Scientist: The target is 2-C-methyl-D-erythritol 2,4-cyclodiphosphate synthase from Verminephrobacter eiseniae.

Target sequence: MNLRIGEGWDVHALVPGRRLVIGGVELEHPMGLGLLGHSDADVLLHAITDALLGAAALGDIGRHFPDTDAAFRAADSRLLLAEAARRVRAAGYEIGNIDSTVVAQAPRLAAHIPAMRLAIARALGVDQGQVNVKAKTAEGLGPVGQNLAIEARAVALICATPGAGAIGPAAQRVSSAWSGSGA

Starting nanobody, numbered sequentially along the chain: DVQLVESGGGLVQPGGSLRLSCAASGFTLSLNVMGWFRQAPGKEREFIGAIWPVEDYTYYADSEQGRFTISRDNSKNTLYLQMNSLRPEDTAVYYCAKIKKITVNFRKPSPDNYWGQGTLVTVSS

Colleague: Every structure and every effect on binding here is computed, not measured.

Scientist: What comes of mutating the binder's lysine 100 to serine, in CDR3?

Colleague: It is predicted to improve binding, so this becomes the reference, the design that mutations are made on and compared with. Either side chain only grazes the target's Gln146, but the binder's Thr103 now rests against that residue. Any benefit may therefore be indirect.

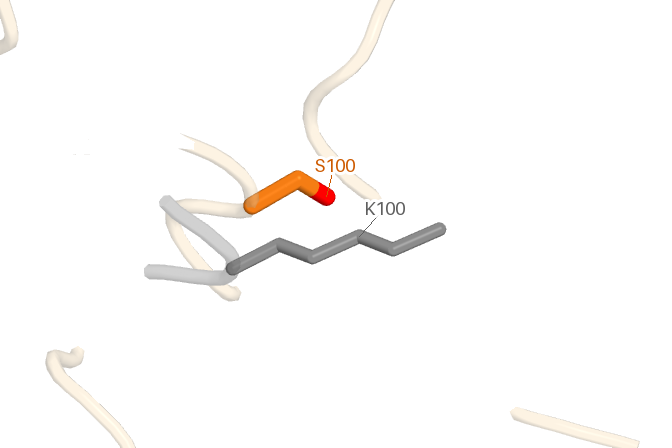
Lysine 100 to serine, with the old side chain gray and the new one orange; target residues, blue in close-ups, are too distant to appear. Each close-up shows one of several predicted models, with close polar atoms joined by dashes; only those that persist from model to model count as bonds in the text.

Scientist: Next, valine 54 to phenylalanine in CDR2, with valine 104 to lysine and arginine 107 to tyrosine in CDR3?

Colleague: That underperforms in silico, and the reference stays. Val54 sits against the target's Ala13 and Leu36, whereas the larger Phe54 only brushes Leu148. Lys104 leans on the target's Met31, and Tyr107 finds no lasting partner. The binder also shifts, so no single mutation can be blamed.

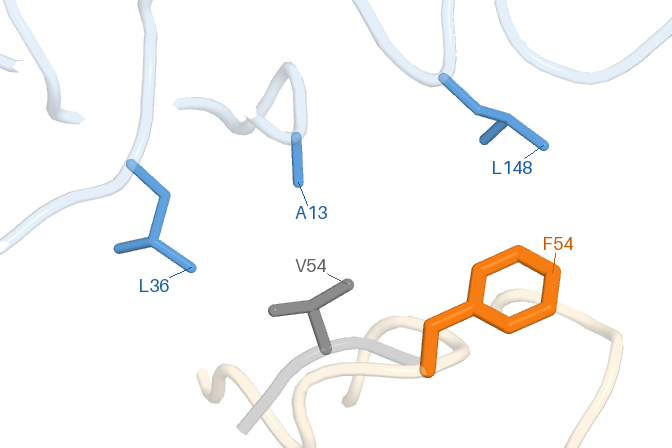
Valine 54 to phenylalanine, with target residues Ala13, Leu36 and Leu148.

Scientist: And tyrosine 59 to lysine, in CDR2?

Colleague: Predicted affinity is far lower. Tyr59 lies against the target's Pro16, and with lysine the binder has no reliable placement. Aromatic rings pair well with proline, and a flexible, charged chain probably cannot supply that surface.

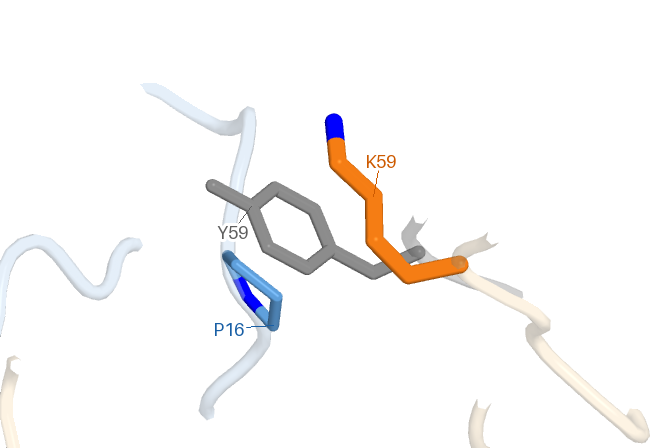
Tyrosine 59 to lysine, with the target's Pro16.

Scientist: What about lysine 101 to leucine and threonine 103 to proline, both in CDR3?

Colleague: The pair comes out ahead in the prediction and becomes the reference. Lys101 has no stable contact, but Leu101 nestles against the target's Met31, Asn147 and Leu148, and its backbone hydrogen-bonds to Asn147. Pro103 gives up threonine's contact with the target's Gln146, which the binder's Ile102 picks up. The binder's Phe106 also reaches Met31, and its Arg107 hydrogen-bonds to that residue's backbone. Leucine plausibly suits this partly greasy patch, and proline may stiffen the loop, but their contributions are not separated.

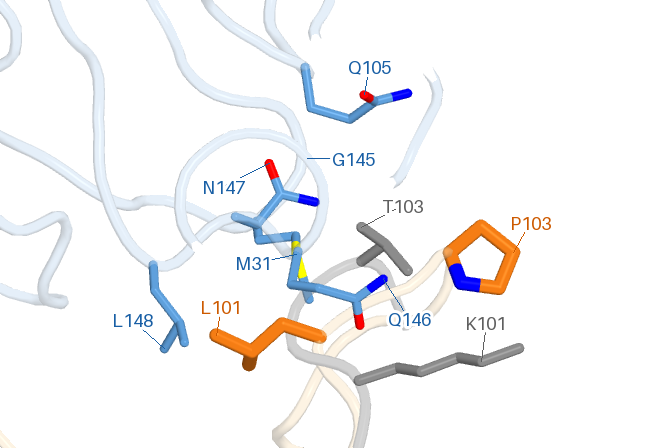
Lysine 101 to leucine and threonine 103 to proline, with target residues including Met31, Gln146, Asn147 and Leu148.

Scientist: Now asparagine 32 to tyrosine in CDR1, tryptophan 52 to phenylalanine in CDR2, and leucine 101 to lysine?

Colleague: This step falls far behind in the prediction. Neither residue at binder position 32 engages the target. Phe52 still covers the target's Val15 and Pro16 but, lacking tryptophan's ring NH, loses the hydrogen bond to the Leu14 backbone. Lys101 keeps none of leucine's contacts. Either loss could matter.

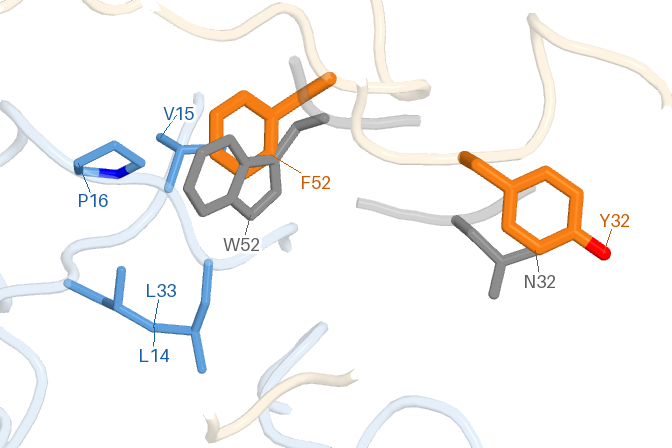
Tryptophan 52 to phenylalanine and asparagine 32 to tyrosine, with target residues Leu14, Val15, Pro16 and Leu33.

Scientist: How does serine 30 to arginine, in CDR1, fare with arginine 107 to glutamine?

Colleague: Together they are predicted to impair binding. Binder position 30 makes no lasting contact either way, while Gln107 drops the hydrogen bond to the target's Met31 backbone. That loss is the likelier cause, though it is not isolated here.

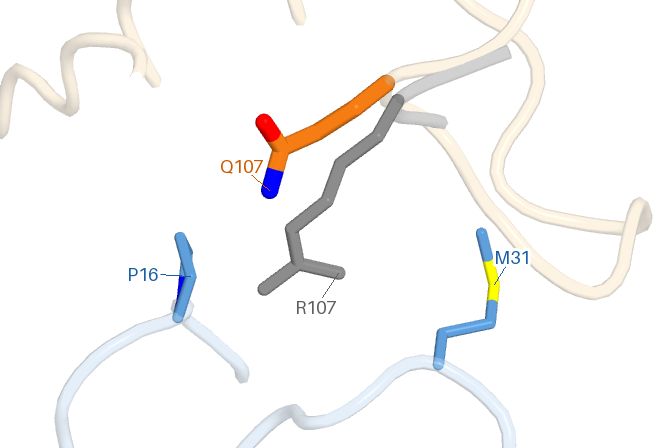
Arginine 107 to glutamine, with target residues Pro16 and Met31.

Scientist: Take valine 33 to phenylalanine in CDR1, glutamate 55 to aspartate in CDR2, and arginine 107 to tryptophan.

Colleague: That underperforms badly in silico. In the reference, Val33 and Glu55 just skim the target's Leu148 and Leu36, respectively, and Arg107 bonds to Met31. The mutant cannot be placed with confidence, so its contacts offer no explanation.

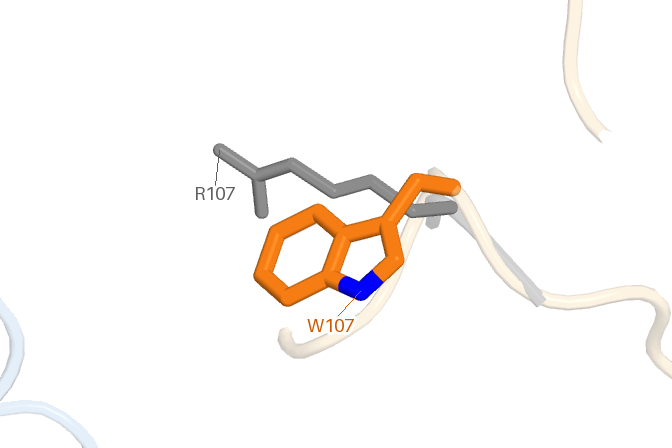
Arginine 107 to tryptophan, with the old binder overlaid on the new pose and no target residue near enough to draw.

Scientist: What does isoleucine 102 to valine do in CDR3?

Colleague: Predicted affinity is essentially unchanged, so the reference keeps isoleucine. The smaller valine still meets the target's Gln146 and adds Asn147. The target's Leu148 trades the binder's Leu101 for Pro53, and the binder's Phe106 leaves Met31. These gains and losses may cancel.

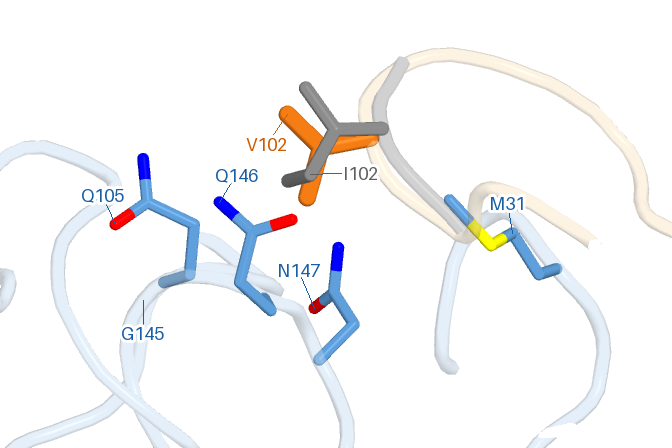
Isoleucine 102 to valine, with target residues including Met31, Gln146 and Asn147.

Scientist: And tryptophan 52 to phenylalanine, glutamate 55 to glycine and leucine 101 to lysine?

Colleague: They are predicted to impair binding severely, and no dependable pose emerges. The step replaces both Trp52, which bonds to the target's Leu14, and Leu101, which sits by Asn147. The same two substitutions appear in an earlier large setback, which casts suspicion on them without separating them or clearing glycine.

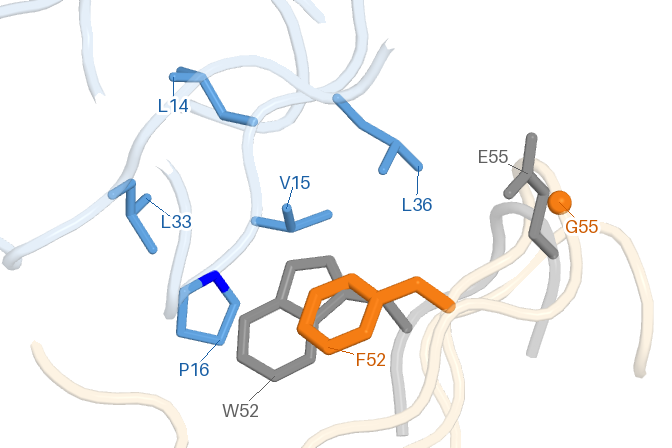
Tryptophan 52 to phenylalanine and glutamate 55 to glycine, with target residues including Leu14, Val15, Pro16 and Leu36.

Scientist: How about tryptophan 52 to glutamate with tyrosine 57 to leucine, both in CDR2?

Colleague: Predicted affinity is much lower. In the reference both rings cover the target's Val15 and Pro16, with Trp52 hydrogen-bonded to the Leu14 backbone and Tyr57 to that of Pro16. The mutant's position is uncertain, but removing both rings and bringing a charge to a nonpolar patch is probably costly.

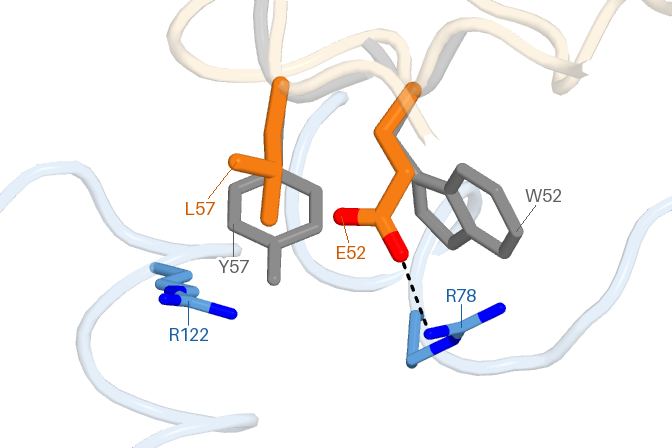
Tryptophan 52 to glutamate and tyrosine 57 to leucine, with the old binder overlaid on the new pose and target residues Arg78 and Arg122.

Scientist: Then tyrosine 57 to isoleucine with leucine 101 to histidine?

Colleague: This design comes out far behind in the prediction. Ile57 keeps contact with the target's Val15, Pro16 and Leu36, but has no hydroxyl for the Pro16 hydrogen bond. The more polar His101 meets the target's Gln146 instead of Met31, Asn147 and Leu148. Elsewhere, the binder's Phe106 lets go of Pro16, and its Arg107 loses the bond to Met31.

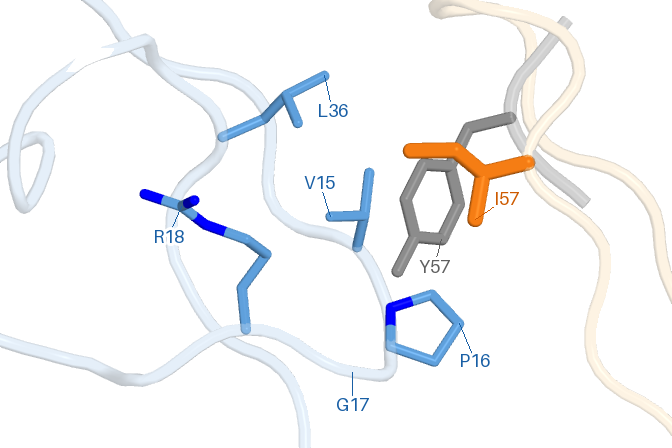
Tyrosine 57 to isoleucine, with target residues including Val15, Pro16 and Leu36.

Scientist: What follows from glutamate 55 to tyrosine and tyrosine 59 to leucine?

Colleague: In silico, the pair underperforms by a wide margin and yields no trustworthy pose. Glu55 only grazes the target's Leu36, whereas Tyr59 rests on Pro16. Taken with the lysine result, this suggests that position 59 needs its ring, although Tyr55 may share the blame.

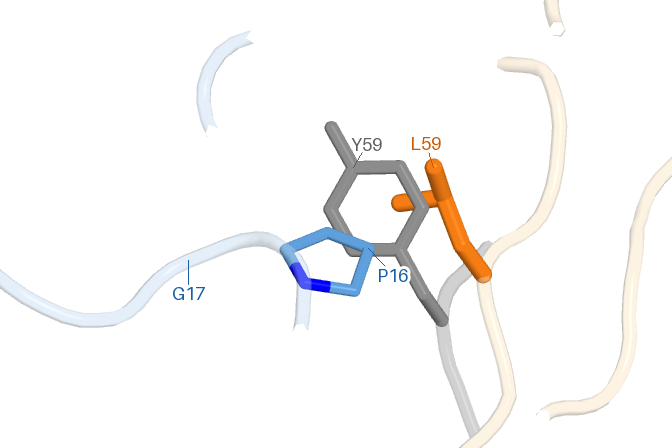
Tyrosine 59 to leucine, with target residues Pro16 and Gly17.

Scientist: In CDR3, asparagine 105 to isoleucine and phenylalanine 106 to histidine?

Colleague: Predicted affinity is lower. Ile105 loses asparagine's faint touch on the target's Met31. Phe106 spans the target's Pro16, Met31 and Leu33; His106 keeps Pro16 and hydrogen-bonds to the Met31 backbone, but leaves Leu33. The binder shifts, and its Trp52 loses the bond to Leu14. New polar contacts, including one from the binder's Glu55 to the target's His38, apparently do not compensate.

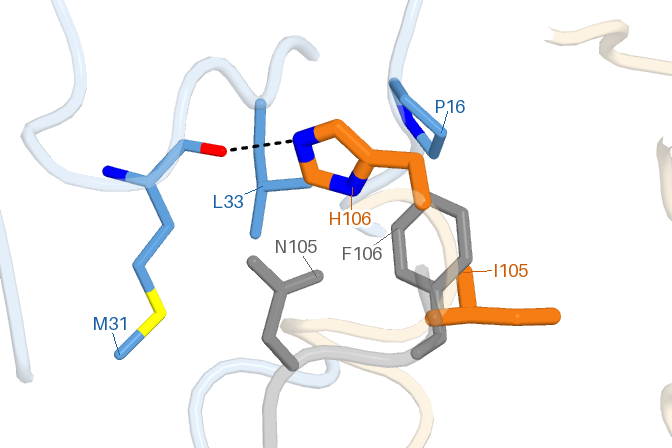
Phenylalanine 106 to histidine and asparagine 105 to isoleucine, with the old binder overlaid on the new pose and target residues Pro16, Met31 and Leu33.

Scientist: What about arginine 107 to threonine alone?

Colleague: It comes out behind in the prediction. The hydrogen bond to the target's Met31 backbone disappears, presumably because threonine is too short. The binder's Val54 and Glu55 settle against the target's Leu36, and its Val104 against Pro30, without making up the difference.

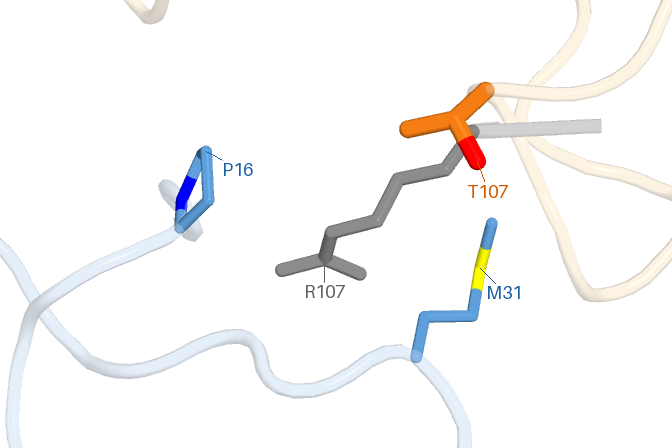
Arginine 107 to threonine, with target residues Pro16 and Met31.

Scientist: And tyrosine 57 to isoleucine by itself?

Colleague: It underperforms slightly in silico, so tyrosine stays. Ile57 again keeps the nonpolar contacts and loses the hydrogen bond to the target's Pro16, so packing seems to do most of the work here. The much larger drop when His101 accompanies it points to that mutation, at least in that combination.

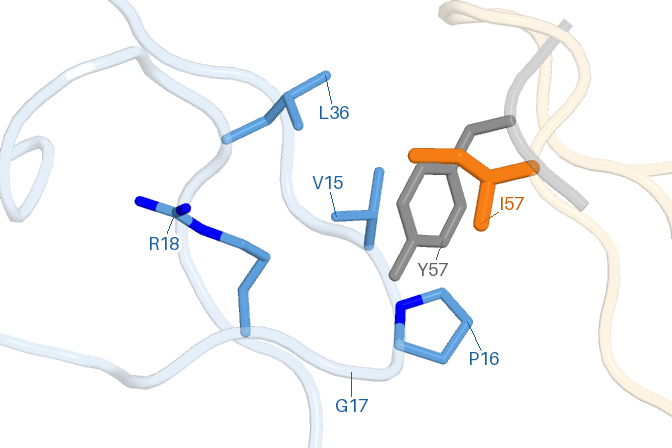
Tyrosine 57 to isoleucine, with target residues Val15, Pro16, Gly17, Arg18 and Leu36.

Scientist: How do serine 100 to lysine, isoleucine 102 to valine and asparagine 105 to glycine fare?

Colleague: This design outperforms the reference in silico and replaces it. The contacts do not explain why. Lys100 and Gly105 have no steady partner, and Val102 only brushes the target's Met31, where Ile102 rested on Gln146. The binder's Leu101 and Phe106 both lose Met31, and Leu101 also loses its backbone bond to Asn147.

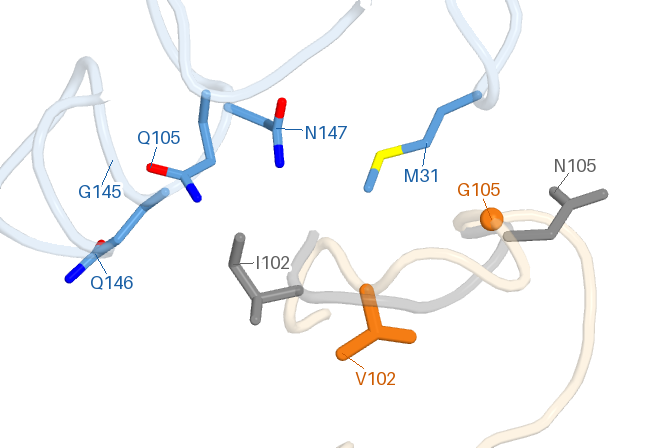
Isoleucine 102 to valine and asparagine 105 to glycine, with target residues including Met31, Gln146 and Asn147.

Scientist: Which design is best overall?

Colleague: The one from that step: DVQLVESGGGLVQPGGSLRLSCAASGFTLSLNVMGWFRQAPGKEREFIGAIWPVEDYTYYADSEQGRFTISRDNSKNTLYLQMNSLRPEDTAVYYCAKIKLVPVGFRKPSPDNYWGQGTLVTVSS

It carries lysine 101 to leucine, isoleucine 102 to valine, threonine 103 to proline and asparagine 105 to glycine, with position 100 back to its original lysine. Its predicted affinity is far higher than the starting design's, and confidence in the modelled interface is moderate.

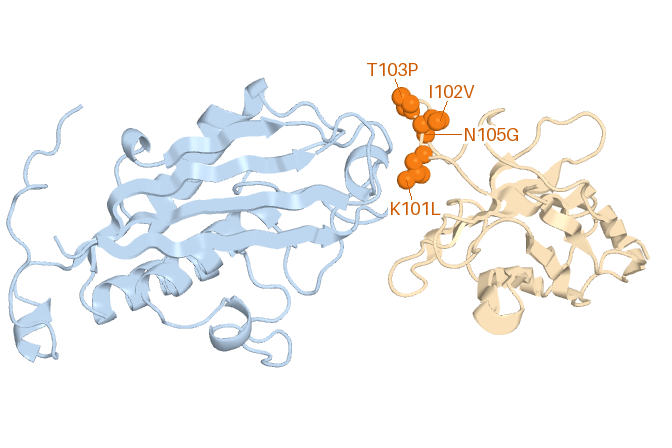
The whole final complex, with the target pale blue, the binder pale orange and side chains that differ from the start as orange spheres.

Scientist: So what does this target want from a binder?

Colleague: The predictions favor aromatic cover for the target's loop around Val15 and Pro16. The binder's Trp52 and Tyr57 provide it while hydrogen-bonding to the target backbone, Tyr59 rests on Pro16, and Phe106 bridges Pro16 and Leu33. They also favor a compact Val54 by the target's Ala13 and a nonpolar Leu101 against its Asn147. Arginine is preferred at binder position 107, although its bond to Met31 is not among the final design's main contacts.

They argue against lysine at 59, lysine or histidine at 101, and replacing Trp52 or Phe106, while isoleucine at 57 costs only a little. The preferences at 57, 59 and 107 have support from single mutations; those at 52, 54, 101 and 106 are inferred from combinations.